# Notes on a nanobody against an archaeal cupin domain

## The starting pose

The target was a cupin type-2 domain-containing protein from Archaea, and the binder was a nanobody, a single antibody domain that grips through three loops, CDR1 to CDR3. Structures and rankings alike were computed, not measured: each mutant was judged on its predicted complex with the target. Residues are numbered sequentially along each chain, not by an antibody scheme.

Target sequence: MRTDTEVYNVNDILEIMSKDGDWCCTFLQSRSMDAGVLRLKPGEDDPQSPHVNDEIYYIIKGDGFITIEGKDVPIKEGSVIFVPAKAKHKFHSNTKELIALYIFAGRDEDITS

Starting binder sequence: QVQLQESGGGLVQAGGSLRLSCAASGSKLSSSNVGWYRQAPGKQRELVAAITFLDTIDYANSVKGRFTISRDNAANTVYLQMNSLKPEDTAVYYCNVIDLKHPYERPDYWGQGTQVTVSS

A model of the two together, with the target as the first chain:
Amino acid sequence: MRTDTEVYNVNDILEIMSKDGDWCCTFLQSRSMDAGVLRLKPGEDDPQSPHVNDEIYYIIKGDGFITIEGKDVPIKEGSVIFVPAKAKHKFHSNTKELIALYIFAGRDEDITS
Amino acid sequence: QVQLQESGGGLVQAGGSLRLSCAASGSKLSSSNVGWYRQAPGKQRELVAAITFLDTIDYANSVKGRFTISRDNAANTVYLQMNSLKPEDTAVYYCNVIDLKHPYERPDYWGQGTQVTVSS
């Protein structure tokens, strides 16, 4: 868990993801938030399940759609998307590689046993 | 299924050296954060050394300058080189791996531990 200031570069994260074939990388895990990058190739399924906390996505590259609670919303480079806690959501219908930053906030208490 | 196997522990005289290994299967350490922890009898588990997937390294003050953490991604193994060992370093040493390939979830894994005993 990170407690110090650190500067990240998304391109460095993407390079590591490419070497390992990973669809995402959560590069920051602090007491109260997570941050990461996801990458979906055209036709690749978004395997996400609803998350306990609110989240924001920022679209770094690509376009397509996100379904949020059954409603399709178009997205493109520069889109900022708020997904409230526990909402079903899925990126889809991107015709090019879709790259997004994700941030999960409000992680004040562990959800444990 | 992710499995971690620590090795390299043992009995050594003060001032000696040991090299611990943590070999992983079922997960790639190149996209993980890895830590070495230790627990002496009657004490809480404490972080000794950590290396991130970006090779950012941190050490507990008590081991800085004496211990070196490293990662060999081709061997899928993390090492802890322990030099200038002191009796206070006596503990069970555990490898901890945090998988970064899950949005929101922070799945982590622990090895069974390897005993390090430093005699006076």

In the starting model, all three loops touched the target. In CDR1, binder Lys28, Ser30 and Ser31 made polar contacts around target Asp20, and Ser31 also reached target Asp22. In CDR2, binder Phe53 lay against target Ile13, Ile16, Cys25 and Phe27, with binder Leu54 beside target Tyr8 and Ile13. CDR3 did the most. Binder Leu100 and His102 made backbone hydrogen bonds to target Thr26, Pro103 and Tyr104 sat among target aromatics, and Arg106 formed a salt bridge with target Asp34. This design was the first template.

## CDR1 and the Asp22 side

The first mutant carried Leu29 to Ile and ranked level with the template. Neither side chain had a steady contact with the target, which probably explains the small effect of swapping one greasy residue for another of the same size. The template stayed as it was.

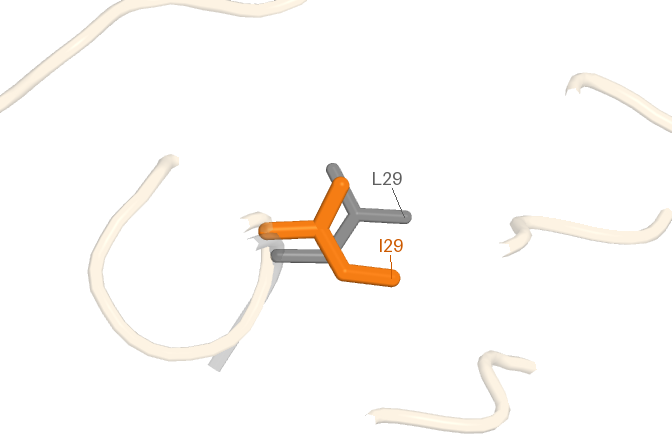
Close-up of Leu29 to Ile, old side chain gray and new one orange; target residues are drawn in blue in these views, but none is close enough here. Dashes in these pictures mark polar contacts in a single prediction; the discussion ignores those that don't recur across predictions.

The next mutant combined Ser31 to Lys, Leu100 to Gly and Glu105 to Tyr, and it ranked far lower. In the template, Ser31 hydrogen-bonded to target Asp20 and Asp22, Leu100 packed on target Cys25 and Thr26, and Glu105 made only slight contact with target Gln29. The mutant could not be placed with confidence, so its new contacts are unknown. Glycine has no side chain to replace leucine's packing, a plausible part of the loss, but the three mutations cannot be separated. The template was unchanged.

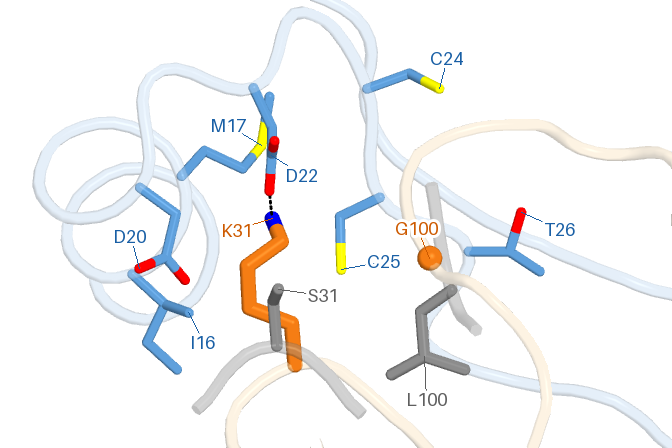
Close-up of Leu100 to Gly and Ser31 to Lys, with target Ile16, Met17, Asp20, Asp22, Cys24, Cys25 and Thr26.

Ser31 to Leu, tested alone, ranked higher. The serine's hydrogen bonds to target Asp20 and Asp22 disappeared, and the leucine packed instead on target Ile16, Met17, Asp22 and Cys25. Binder Pro103 also gained a contact with target His51. The likely reason is that a larger nonpolar side chain suits the greasy patch formed by Ile16, Met17 and Cys25. Leu31 was carried forward into the template.

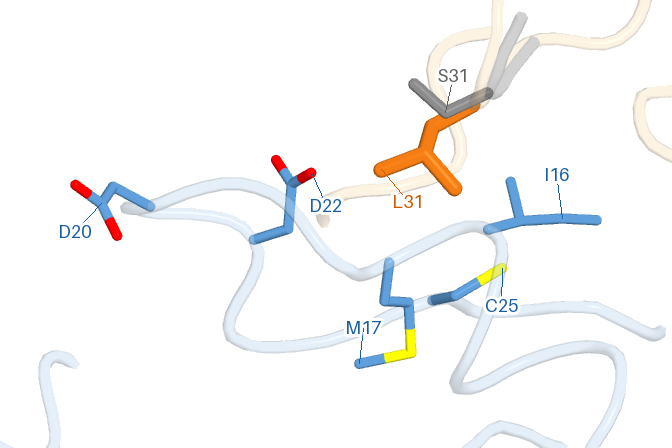
Close-up of Ser31 to Leu, with target Ile16, Met17, Asp20, Asp22 and Cys25.

A mutant with Lys28 to Gly, Leu100 to Met and Lys101 to Phe followed, and it ranked far lower. In the new template, Lys28 only grazed target Asp22, while Lys101 made a salt bridge with it and hydrogen-bonded to the backbone of target Gly21. No trustworthy placement came out for the mutant. Phenylalanine carries no charge to pair with Asp22, which may have contributed, though the other two mutations could also be responsible. The template kept all three original residues.

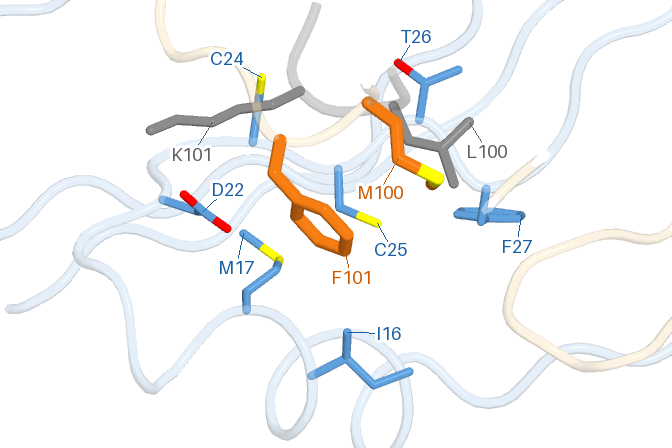
Close-up of Lys101 to Phe and Leu100 to Met, with target Ile16, Met17, Asp22, Cys24, Cys25, Thr26 and Phe27.

## From Glu6 to Gln29

Thr56 to Arg, Ile98 to Arg and Lys101 to Arg came together, and this mutant ranked higher. Thr56 had merely brushed target Arg2; Arg56 packed on target Glu6 and formed a salt bridge with it. Ile98 had hardly met target Gln29, whereas Arg98 packed on it and hydrogen-bonded to it. Arg101, by contrast, gave up the close contacts of Lys101 and only skimmed target Asp22, Trp23 and Cys24, while binder Lys28 now packed on Asp22. The new charge pairing with Glu6 probably helped, but the trio does not show which mutation mattered. All three arginines were carried forward.

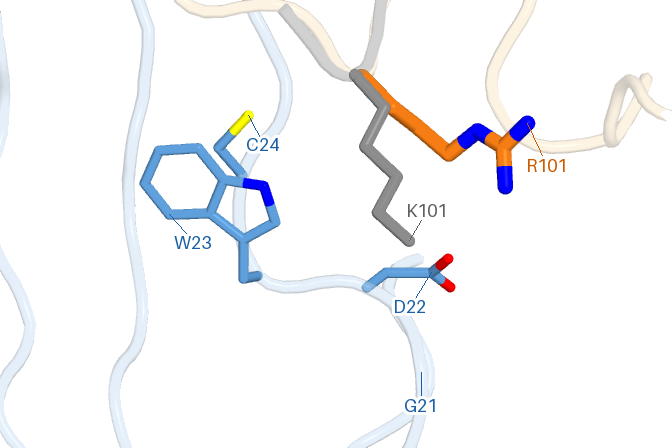
Close-up of Lys101 to Arg, with target Gly21, Asp22, Trp23 and Cys24.

The next mutant brought Arg56 to Lys, Leu100 to Ser and Pro103 to Lys, and it ranked far lower. Its contacts looked rich. Lys56 made salt bridges with target Asp4 and Glu6, and Lys103 formed one with target Glu55 plus hydrogen bonds to target Gln48 and Tyr57. Ser100 kept its backbone hydrogen bond to target Thr26 but lost the packing on target Cys25, and Lys28 lost its salt bridge with target Asp22. The smaller, polar serine may have cost nonpolar contact, yet the contacts alone do not account for so large a drop. The template was retained.

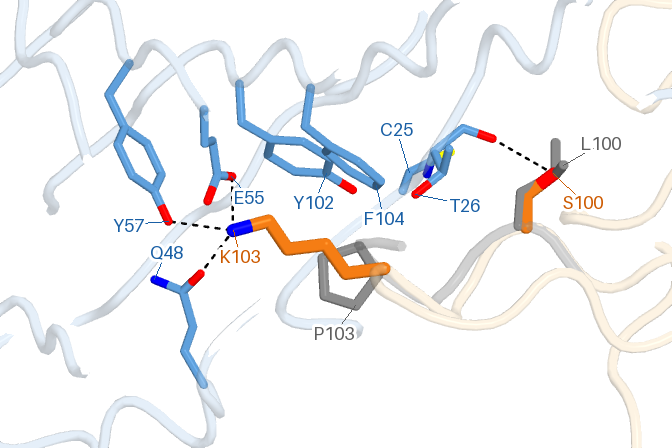
Close-up of Pro103 to Lys and Leu100 to Ser, with target Cys25, Thr26, Gln48, Glu55, Tyr57, Tyr102 and Phe104.

Thr52 to Val, Arg56 to His and Arg101 to Lys made up another mutant, which ranked far lower. Thr52 had no steady contact with the target, Arg56 held target Glu6, and Arg101 touched its neighbors only lightly. The model gave no dependable pose, so no replacement contacts can be read. Histidine is a less reliable positive charge than arginine, a possible reason, but the result belongs to the trio. Nothing was carried forward.

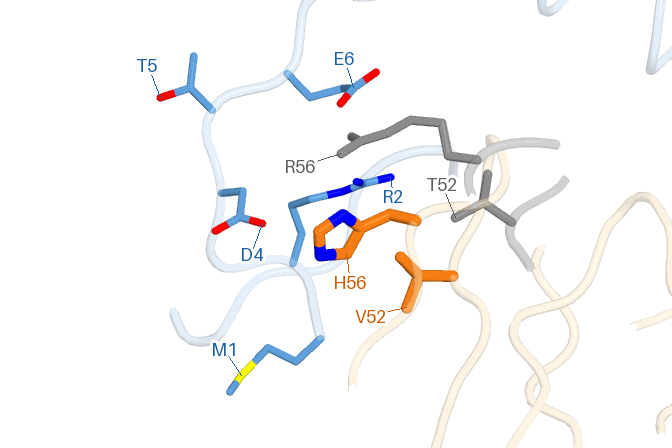
Close-up of Arg56 to His and Thr52 to Val, with target Met1, Arg2, Asp4, Thr5 and Glu6.

Arg98 to Leu, Leu100 to Asn and Arg106 to Tyr were then combined, and the mutant ranked far lower. Arg106 had made a salt bridge with target Asp34, hydrogen-bonded to the backbone of target Ser30 and Met33, and packed on target Gln29 and Arg107. Tyrosine cannot supply the positive charge for Asp34, which probably hurt. The pose was again uncertain, and the shares of the three mutations remain unknown. The template stood.

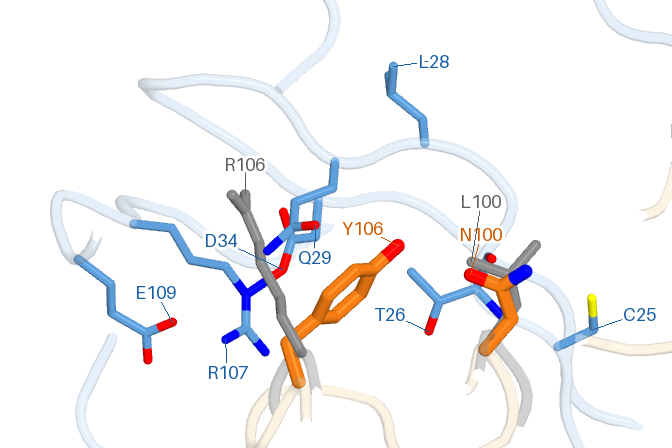
Close-up of Arg106 to Tyr and Leu100 to Asn, with target Cys25, Thr26, Leu28, Gln29, Asp34, Arg107 and Glu109.

Arg98 to Met, made alone, ranked about the same as the template. Met98 still packed on target Gln29 but lost the arginine's hydrogen bond to it. Because the outcome hardly moved, that hydrogen bond was probably not essential to the predicted binding. Arg98 stayed in the template.

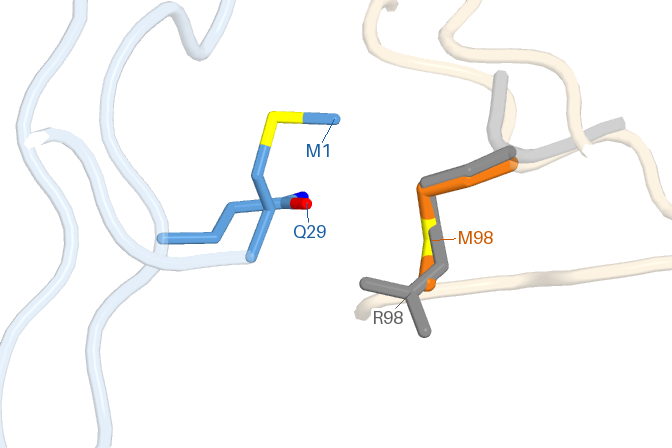
Close-up of Arg98 to Met, with target Met1 and Gln29.

## The CDR2 rim and the Thr26 strand

A mutant with Thr52 to Arg, Leu54 to Phe and Arg56 to Gly ranked far lower. Phe54 reached more of the target than Leu54 had, adding Asp12 and Ile13 to Tyr8. Arg52, however, lay against target Arg2, and Gly56 lost the salt bridge with target Glu6. Like charges at one site and a missing charge at the other offer a reasonable explanation, though not a separable one. The template did not change.

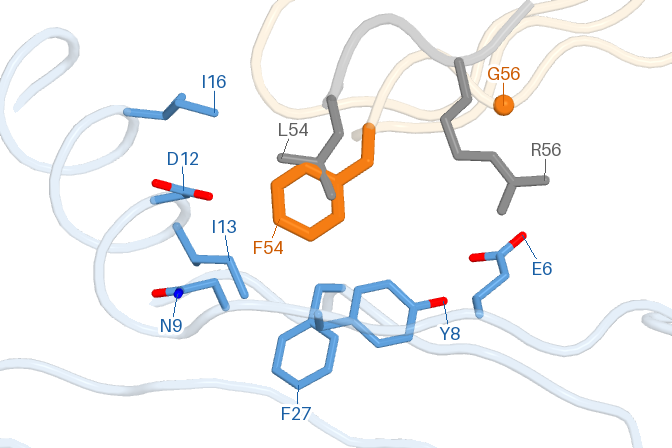
Close-up of Leu54 to Phe and Arg56 to Gly, with target Glu6, Tyr8, Asn9, Asp12, Ile13, Ile16 and Phe27.

Next came Thr52 to Glu, His102 to Asp and Arg106 to Ala, and the mutant ranked far lower. Glu52 did gain a salt bridge with target Arg2. Elsewhere, Asp102 lost the backbone hydrogen bond to target Thr26, Ala106 lost every steady contact that Arg106 had made, and the whole pose shifted. Alanine is too short and uncharged to stand in for arginine near target Asp34, which likely contributed. The template was kept.

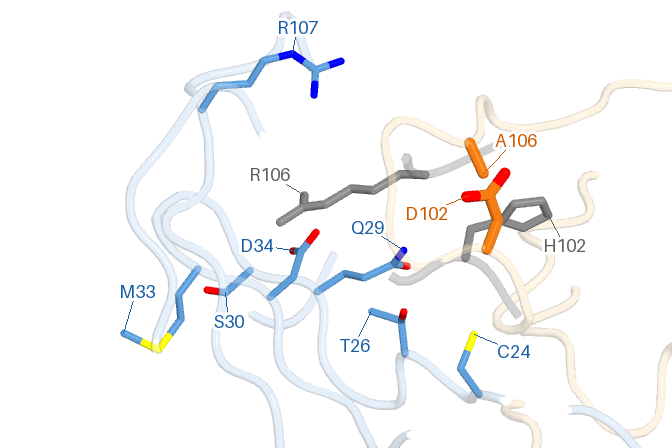
Close-up of Arg106 to Ala and His102 to Asp, with target Cys24, Thr26, Gln29, Ser30, Met33, Asp34 and Arg107.

Leu54 to Ile, Leu100 to Ser and Pro103 to Val formed a mutant that ranked far lower. Ile54 still packed on target Tyr8, and Val103 even added target Cys24 and His51 to the contacts proline had made with target Trp23, Tyr102 and Phe104. Ser100 again kept the backbone hydrogen bond to target Thr26 without the packing on Cys25. That lost nonpolar contact is a possible cause, but the size of the drop is not evident from the contacts. The template remained in place.

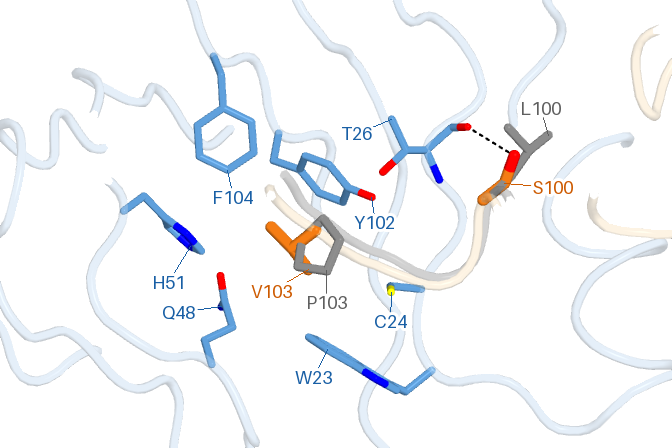
Close-up of Pro103 to Val and Leu100 to Ser, with target Trp23, Cys24, Thr26, Gln48, His51, Tyr102 and Phe104.

Asn96 to Leu, Leu100 to Lys and Asp108 to Lys were tried together, and the mutant ranked far lower. Positions 96 and 108 had no steady target contact before or after. Lys100 kept the backbone hydrogen bond, packed on target Thr26 and hydrogen-bonded to target Gln29, but no longer packed on Cys25. A charged side chain probably suits that nonpolar spot poorly, although effects within the binder itself cannot be excluded. Leu100 stayed.

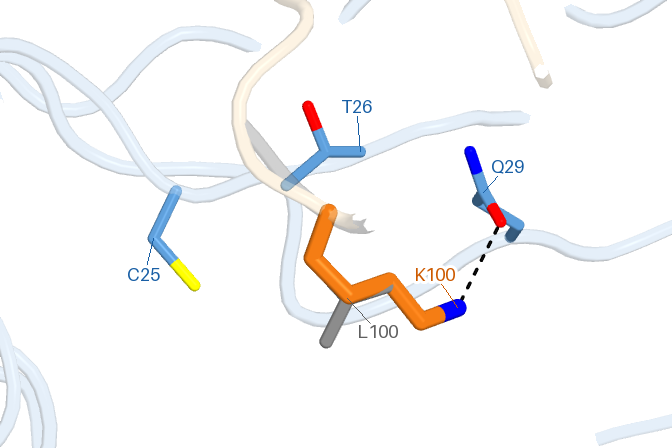
Close-up of Leu100 to Lys, with target Cys25, Thr26 and Gln29.

## Phe53, Tyr104 and the CDR3 loop

The mutant with Phe53 to Ile, Tyr104 to Leu and Glu105 to Tyr ranked far lower. Phe53 had packed on target Ile13, Ile16, Cys25 and Phe27. Tyr104 had packed on target His51, Val52, Phe104 and Arg107, with a hydrogen bond to target Asn53 and a backbone one to Arg107. The mutant's placement was unreliable. Both replacements at the main contact sites lack an aromatic ring, a likely weakness, but neither was tested alone. The template was left intact.

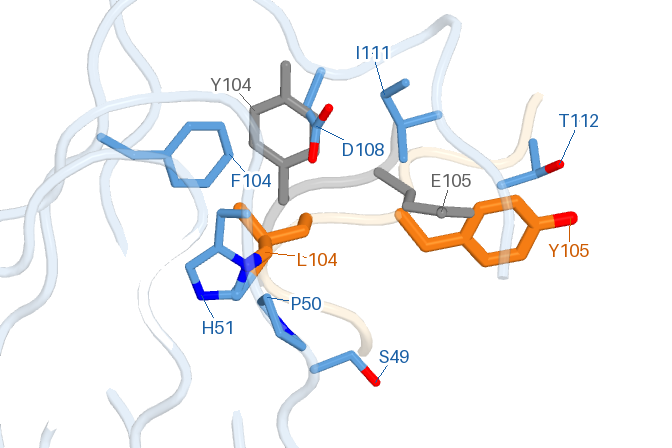
Close-up of Tyr104 to Leu and Glu105 to Tyr, with target Ser49, Pro50, His51, Phe104, Asp108, Ile111 and Thr112.

Leu100 to Phe, His102 to Tyr and Pro103 to Asn gave a mutant that ranked far lower. These three neighbors had joined the packing on target Cys25, the backbone hydrogen bonds to target Thr26 and the contact with target Trp23, Tyr102 and Phe104. Without a confident pose, the reason stays open; the added bulk at 100 and 102 may have been hard to fit. The template held.

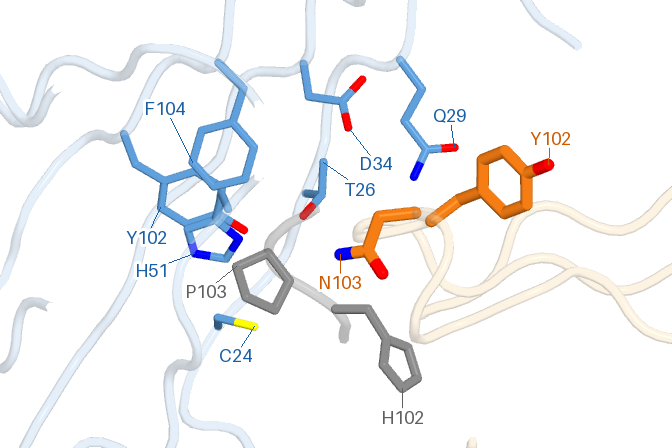
Close-up of Pro103 to Asn and His102 to Tyr, the variant laid onto the earlier design's pose, with target Cys24, Thr26, Gln29, Asp34, His51, Tyr102 and Phe104.

Lys28 to Arg, Leu54 to Val and Leu100 to Phe were also combined, and this mutant ranked far lower. Lys28 had made a salt bridge with target Asp22 and a hydrogen bond to target Ser18, while Leu54 packed on target Tyr8. Arginine keeps the positive charge and valine is still nonpolar, so the bulkier Phe100 may be the harder change to accommodate. With no reliable pose, that remains a guess. The template was unchanged.

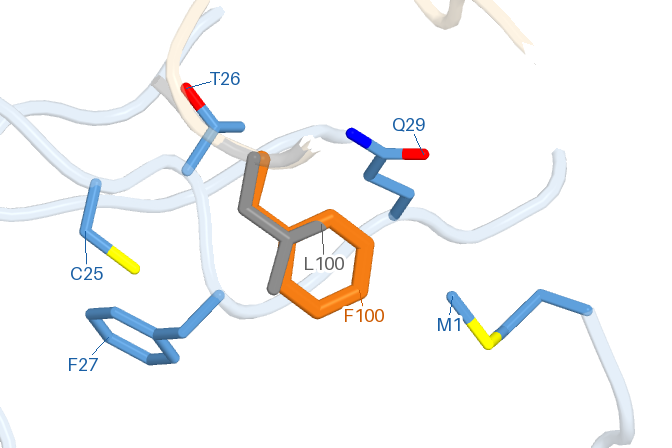
Close-up of Leu100 to Phe, with target Met1, Cys25, Thr26, Phe27 and Gln29.

## The final design

The best design overall was the template carrying Leu31, Arg56, Arg98 and Arg101. It ranked far higher than the starting design, and its predicted interface was held with moderate confidence.

Final binder sequence: QVQLQESGGGLVQAGGSLRLSCAASGSKLSLSNVGWYRQAPGKQRELVAAITFLDRIDYANSVKGRFTISRDNAANTVYLQMNSLKPEDTAVYYCNVRDLRHPYERPDYWGQGTQVTVSS

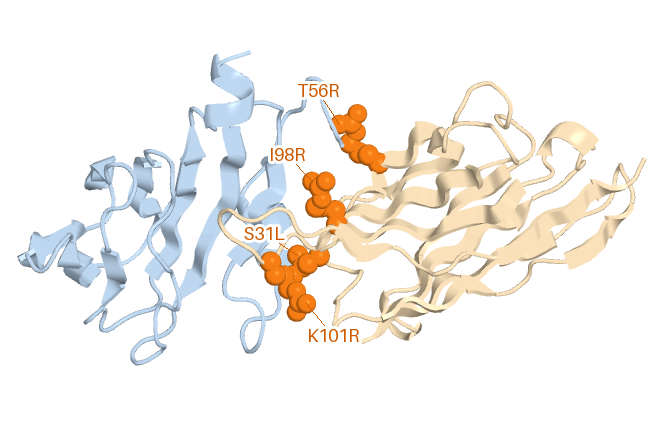
The whole final complex, target pale blue and binder pale orange, with the side chains that differ from the start as orange spheres.

## What this target wants from a binder

The predictions favored a nonpolar core with charged contacts around it. The clearest lesson was at binder position 31, where leucine, tested alone, outranked serine beside target Ile16, Met17 and Cys25. Position 98 was more forgiving: arginine and methionine ranked alike against target Gln29.

The other lessons came from combined mutations and are less certain. Leu100 deserves the most caution. Replacing it with glycine, methionine, serine, asparagine, lysine or phenylalanine always accompanied a far lower rank, but never as the only change. Pro103 was altered only alongside Leu100, so its own role is unresolved. Phe53 and Tyr104 filled the greasy and aromatic parts of the site, and keeping both rings is the safer choice.

For charge, the models favored a positive residue at 106 facing target Asp34, and arginine at 56 facing target Glu6. Lysine at 56 kept that salt bridge, yet its trio still ranked far lower. Lysine at 28 paired with target Asp22, and both lysine and arginine appeared at 101 in well-ranked templates. The patterns to avoid are a positive charge placed against target Arg2, loss of the charge at 106, and polar or bulky substitutes at 100. New contacts alone were a poor guide, since several mutants gained salt bridges or packing and still ranked far lower.